Researcher: The target is a TolC family protein from Pseudomonas: MRRCRMRMGTAAAEAALASYEQEGLLPLEESANAFSDYGKRQERLVSLVRQSEASRAAAQQAAIRYREGTTDFLVLLDAEREQLSAEDAQAQAEVELYRGIVAIYRSLGGGWQPSA

The starting design is a 74-residue minibinder: MSPAEKISYLIELVKEKPDITLEELRELFHEPYEEMLEEVRKNPGSKEAREEFLEKSSEIKEIFEEVEEREEKQ

The predicted pose of the binder on its target:
């Protein structure tokens, strides 16, 4: 039976190579997912910055019109509420973006956790 | 009293005034509302001030909407 020696040496080498290749592929997949997630968080932040800028401008106009008596209090209140709500959402998105950076570092083989 | 405390007091007071008008509501809430908003603007890093403003302004909005609907029916 010729299988015993060749099977032992070849099988061990093939198992070691497959294990090495799988470990290399796992870090690449984690990195690709982390960069993709970070990109989505960037897009969300850009959108919320635009929303905050627009709502701030609307609130400034509503305040002027209210002082001039050309709009009512509910219109002013809604505009100012929208501005502060949009600024809150932007601040939360900024935090999530920084957390996405940490996820990238983890995906590159870092075991570092800043909150721990 | 803080602006938010003044607003809370006025909200309770208005509940006992079923005939209150929109003009009376504006006269009661205008100054405390402006003070609360000014506190938020002077403390831009305070999440607590923004959350308090959003909570109290939502309560003010509900009261104004109820009275506005009542006045439209006449």
């Amino acid at each position: 039976m010729r299988r015993c020696r060749m099977r032992m040496g070849t099988a061990a080498a093939e198992a070691a190579l497959a294990s090495y290749e799988q470990e290399g592929l796992l870090p690449l997949e984690e990195s690709a997912n982390a960069f993709s997630d970070y990109g989505k968080r960037q897009e969300r932040l850009v959108s919320l910055v635009r929303q905050s800028e627009a709502s701030r401008a609307a609130a400034q106009q509503a305040a002027i019109r209210y002082r001039e008596g050309t709009t009512d209090f509910l219109v002013l209140l809604d505009a100012e509420r929208e501005q502060l709500s949009a600024e809150d959402a932007q601040a939360q998105a900024e935090v999530e973006l920084y957390r996405g950076i940490v996820a990238i570092y983890r995906s590159l083989g870092g075991g570092w956790q800043p909150s721990a | 009293m803080s602006p938010a405390e003044k607003i809370s007091y006025l909200i309770e007071l208005v509940k006992e005034k079923p005939d209150i008008t929109l003009e009376e509501l504006r006269e009661l809430f205008h100054e405390p509302y402006e003070e609360m908003l000014e506190e938020v603007r002077k403390n831009p890093g305070s999440k607590e001030a923004r959350e308090e403003f959003l909570e109290k302004s939502s309560e003010i909005k509900e009261i104004f909407e109820e009275v506005e609907e009542r006045e439209e029916k006449q």

Where do they meet?

Modeller: Binder helices 2 and 3 lie against a helical surface where the target's Tyr66, Phe73, Leu74, Leu77 and Leu84 sit among the charged Asp78, Glu80, Arg81 and Asp88. All structures and outcomes here are inferred from computed predictions, not measured. Each step modifies the template, meaning the best design so far.

Researcher: What does Tyr33Met do in binder helix 2?

Modeller: It scores below the starting design. Tyr33 rests against target Phe73, Leu77 and Glu80 and hydrogen-bonds to that glutamate. The variant has no reliable placement, perhaps because methionine offers neither the ring nor the hydrogen-bond donor.

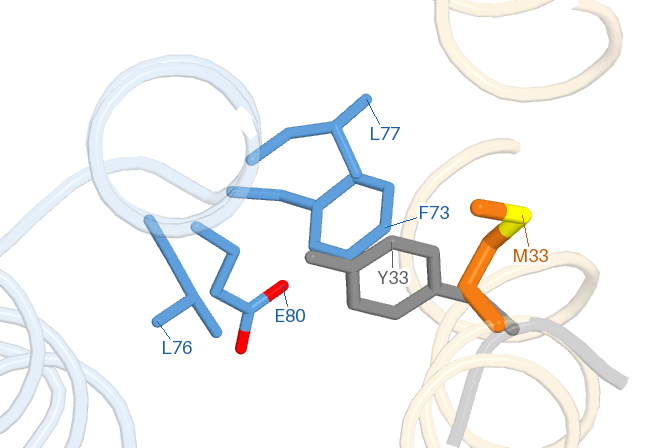
Tyr33Met near target Phe73, Leu77 and Glu80, with the old side chain gray, the new one orange and target residues blue. The close-ups each come from a single predicted structure, whose polar contacts are dashed; the text counts only contacts that most of the models share.

Researcher: And Arg50Asn/Ser57Gln, in helix 3?

Modeller: Predicted affinity is far lower. In the template, Arg50 forms a salt bridge with target Asp88, and Ser57 hydrogen-bonds to target Arg81. The variant's position is uncertain. Lost charge or crowding by glutamine could be responsible.

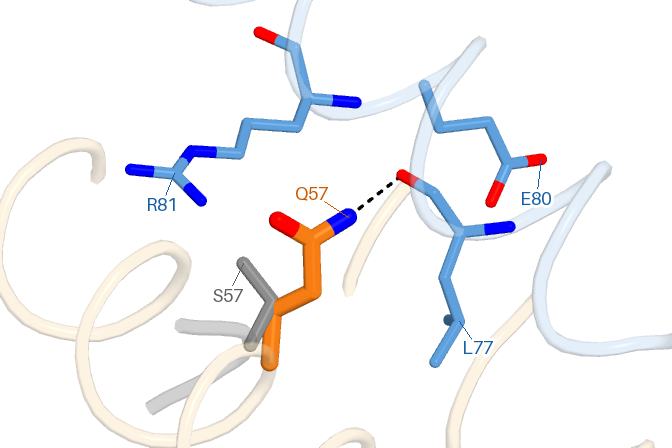
Ser57Gln beside target Leu77, Glu80 and Arg81.

Researcher: How about Tyr33Arg/Lys47Arg, across both helices?

Modeller: The calculation favors the pair, which becomes the template. Arg33 still lies against target Phe73 and Leu77 and forms a salt bridge with Glu80, while binder Arg41 loses its own bridge to that residue. Arg47 grazes target Asp88, where lysine has no lasting contact, and binder Leu37 now reaches target Leu84. Neither replacement can be credited alone.

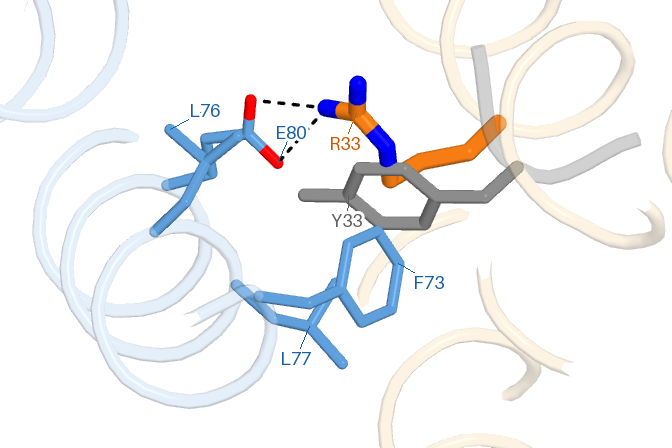
Tyr33Arg with target Phe73, Leu77 and Glu80.

Researcher: What happens with Phe53Val, in helix 3?

Modeller: It is predicted to weaken binding greatly. The phenylalanine ring spans target Glu80, Arg81 and Leu84. Valine is also hydrophobic but probably too short to fill that space, and no dependable complex emerges.

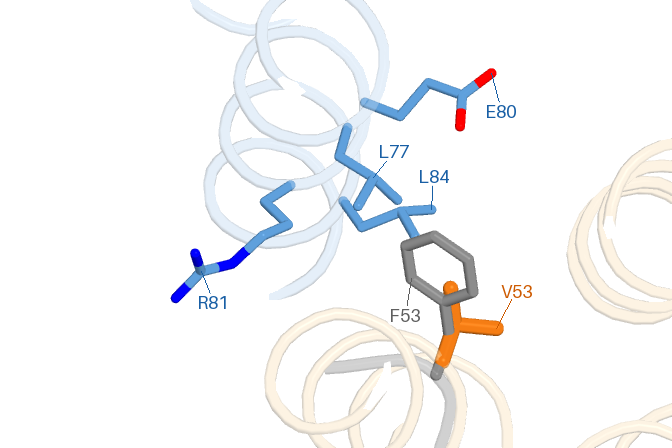
Phe53Val facing target Glu80, Arg81 and Leu84.

Researcher: And Arg33Val/Arg41Trp, in helix 2?

Modeller: This step scores far below the template. Arg41 has no stable target partner at this point, whereas Arg33 supplies packing and the bridge to target Glu80. Losing those is a plausible cause, but the new contacts are unresolved and the bulky tryptophan may contribute.

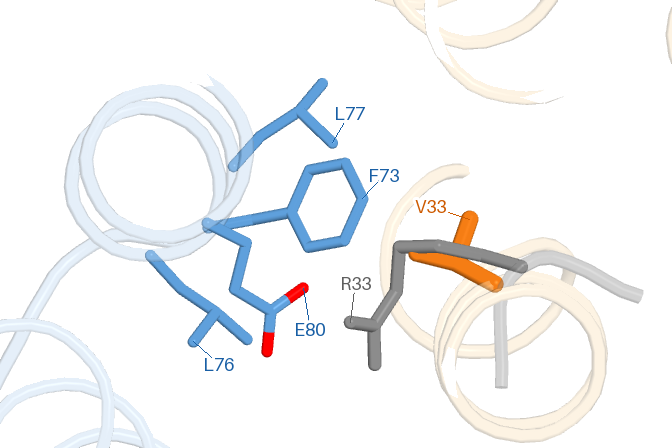
Arg33Val near target Phe73, Leu77 and Glu80.

Researcher: What about Arg26Ile, earlier in that helix?

Modeller: Predicted affinity decreases sharply. In the template, Arg26 lies against target Tyr66 and Phe73. A long arginine with a flat tip suits aromatic surfaces that branched isoleucine may not reach, although the variant cannot be placed with confidence.

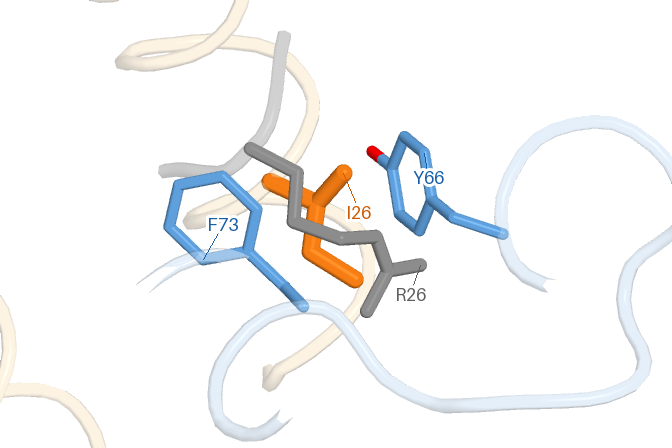
Arg26Ile beside target Tyr66 and Phe73.

Researcher: What does Ser58Gly do in helix 3?

Modeller: Predicted affinity is higher, so Gly58 joins the template. Serine and glycine both only brush target Arg81, and the contacts do not explain the gain.

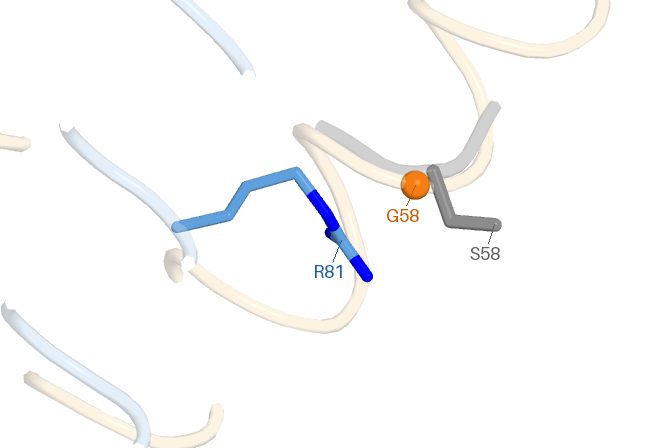
Ser58Gly near target Arg81.

Researcher: And Leu54Lys, a turn away?

Modeller: It is strongly disfavored by the calculation. Leu54 nestles against target Arg81, Leu84 and Ser85, with a backbone hydrogen bond to Arg81. The variant has no trustworthy arrangement. Lysine may pack less well and bring a positive charge too near that arginine.

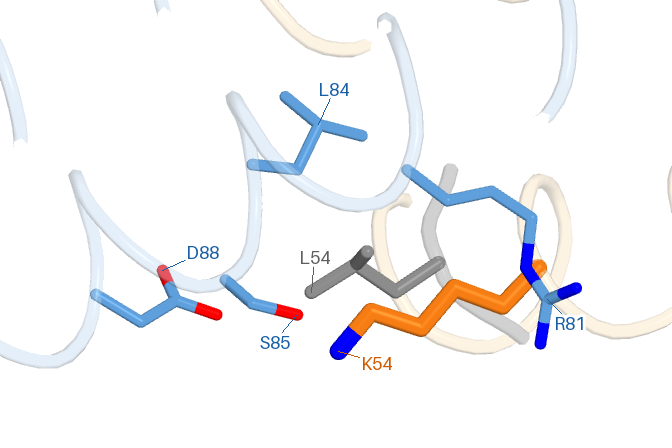
Leu54Lys with target Arg81, Leu84 and Ser85.

Researcher: How does Arg50Leu/Glu68Phe fare, toward opposite ends of helix 3?

Modeller: Predicted affinity is much lower. Leucine cannot keep Arg50's salt bridge to target Asp88. Replacing Glu68 removes a negative charge near target Asp72, which might otherwise help, but the variant's contacts are uncertain and the effects cannot be separated.

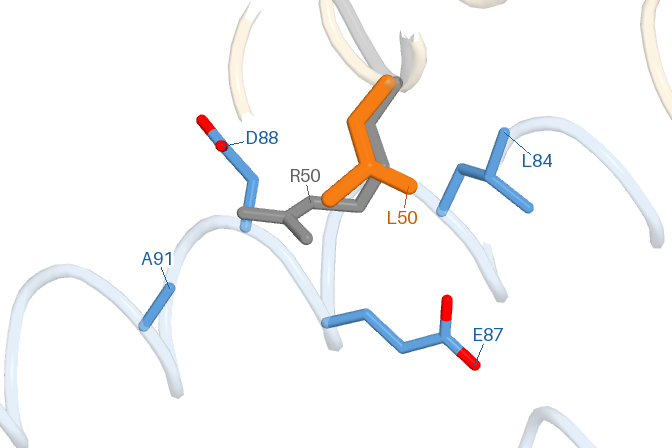
Arg50Leu, with the variant laid onto the earlier design's pose, near target Leu84, Glu87 and Asp88.

Researcher: What about Ser57Asp/Lys61Tyr, in the middle of that helix?

Modeller: Together they are predicted to weaken binding substantially. Ser57 hydrogen-bonds to target Arg81, while Lys61 touches target Leu74 and pairs with Asp78. No clear binding mode remains. Aspartate could in principle attract Arg81, but it may fit poorly, and tyrosine gives up the salt bridge.

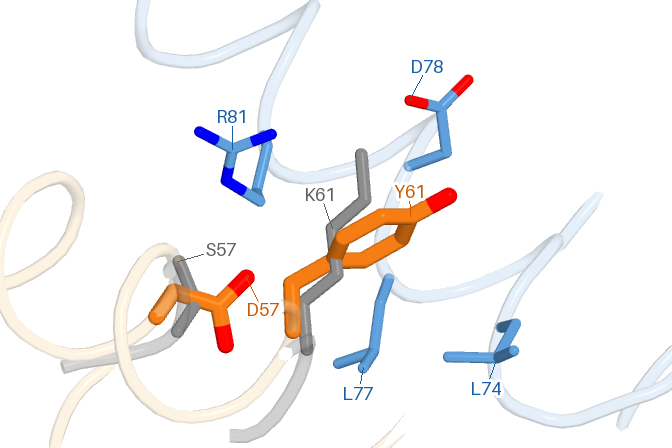
Ser57Asp/Lys61Tyr beside target Leu74, Leu77, Asp78 and Arg81.

Researcher: And Phe53Gln?

Modeller: It scores far below the template. The binder adopts a different pose, in which Gln53 has no persistent target contact. A polar amide apparently cannot stand in for the ring against target Glu80, Arg81 and Leu84.

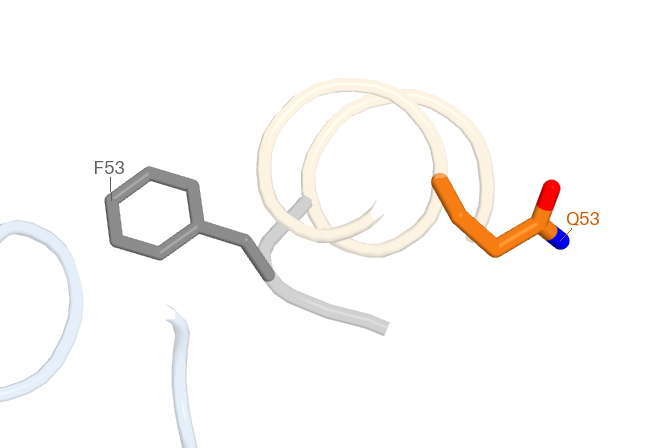
Phe53Gln, with the old binder laid onto the new pose and no target residue close enough to draw.

Researcher: What does Phe53His do?

Modeller: Predicted affinity again decreases steeply. Histidine keeps a ring, but a smaller, more polar one, and yields no convincing complex. With the valine and glutamine results, this suggests that the patch around target Leu84 needs both bulk and hydrophobicity.

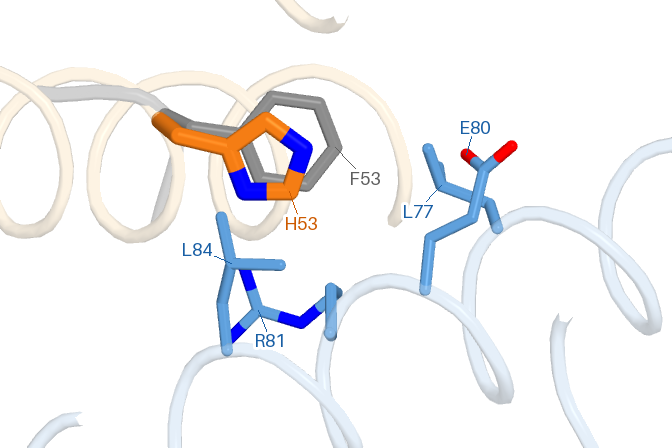
Phe53His, with the variant laid onto the earlier design's pose, near target Glu80, Arg81 and Leu84.

Researcher: How about Lys73Ala, at the end of binder helix 3?

Modeller: Predicted affinity is essentially unchanged, and the template keeps lysine. Neither side chain makes sustained contact with the target, which fits a neutral result.

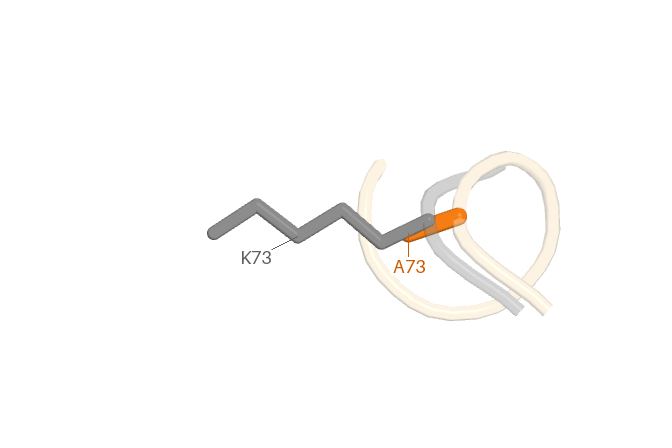
Lys73Ala, with no target residue close enough to draw.

Researcher: And Ile60Trp, midway along helix 3?

Modeller: The calculation heavily disfavors it. Ile60 makes a hydrophobic contact with target Leu77. Tryptophan's placement is unresolved, but it is probably too large for that space.

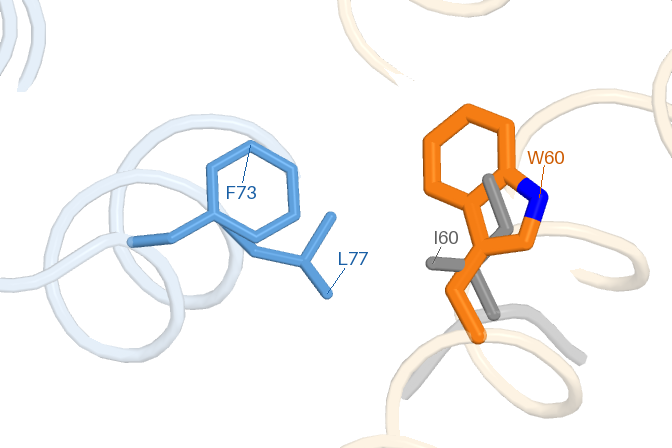
Ile60Trp near target Phe73 and Leu77.

Researcher: What happens with His30Glu, in helix 2?

Modeller: It is predicted to strengthen binding and is carried forward. His30 has no steady partner in the current template, whereas Glu30 lies against target Tyr66 and hydrogen-bonds to it, plausibly because a carboxylate is a good acceptor for the tyrosine hydroxyl. Binder Arg26 and Arg47 also gain hydrogen bonds to target Tyr66 and Gln92, respectively, and binder Arg33 adds packing against target Glu80.

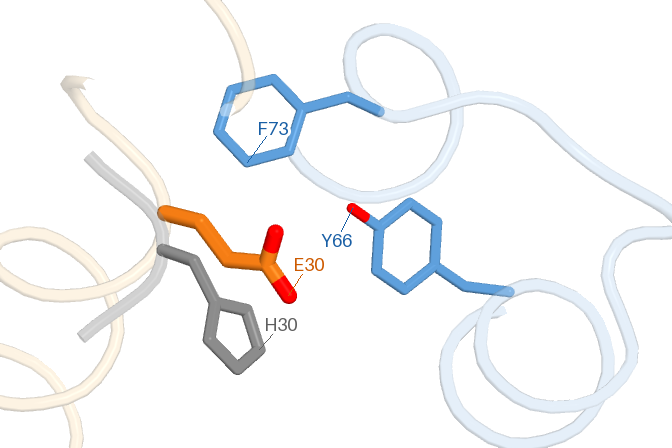
His30Glu beside target Tyr66 and Phe73.

Researcher: And Arg33Tyr, which restores the starting residue?

Modeller: Predicted affinity increases, making this the template. Tyrosine keeps the packing against target Phe73 and Leu77 and trades the Glu80 salt bridge for a hydrogen bond. Binder Arg41 gains a hydrogen bond to target Gln83, while binder Arg26 and Arg47 let go of target Tyr66 and Asp88, respectively. The ring may suit this largely hydrophobic patch better. The earlier paired gain could therefore reflect Lys47Arg, but the surrounding sequence differs now.

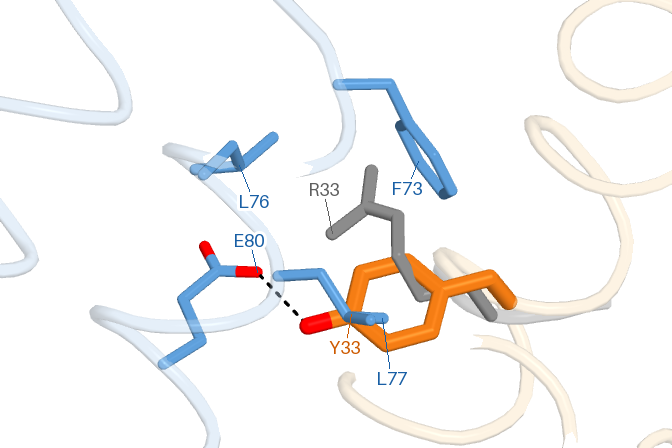
Arg33Tyr with target Phe73, Leu77 and Glu80.

Researcher: Which design is best overall?

Modeller: The one carrying His30Glu/Lys47Arg/Ser58Gly, which scores far above the start and has a confidently predicted interface: MSPAEKISYLIELVKEKPDITLEELRELFEEPYEEMLEEVRKNPGSREAREEFLEKSGEIKEIFEEVEEREEKQ

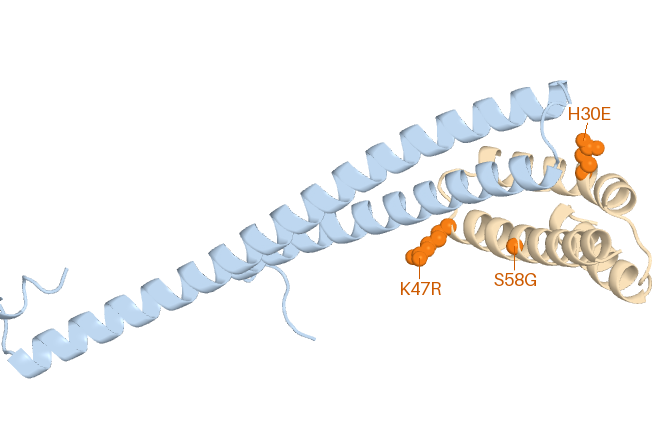
The final complex, with the target pale blue, the binder pale orange and His30Glu/Lys47Arg/Ser58Gly as orange spheres.

Researcher: What does this target want from a binder?

Modeller: The predictions favor a closely fitted hydrophobic center, with binder Phe53 and Leu54 against target Arg81 and Leu84, and Ile60 against target Leu77. Position 33 does best with tyrosine, which covers target Phe73 and Leu77 while hydrogen-bonding to Glu80. Binder Val40 and Phe64 extend the packing, though neither is varied.

Around that center, they favor Glu30 for target Tyr66, the long Arg26 for target Phe73 and, for unclear reasons, Gly58. The favored design also matches binder Arg50 with target Asp88, Lys61 with Asp78, Ser57 with Arg81 and Arg47 with Gln92, although the evidence there comes only from paired replacements.

On the binder, the predictions argue against a smaller or more polar residue at 53, lysine at 54, tryptophan's bulk at 60, isoleucine at 26, and side chains at 33 that offer target Glu80 no polar partner.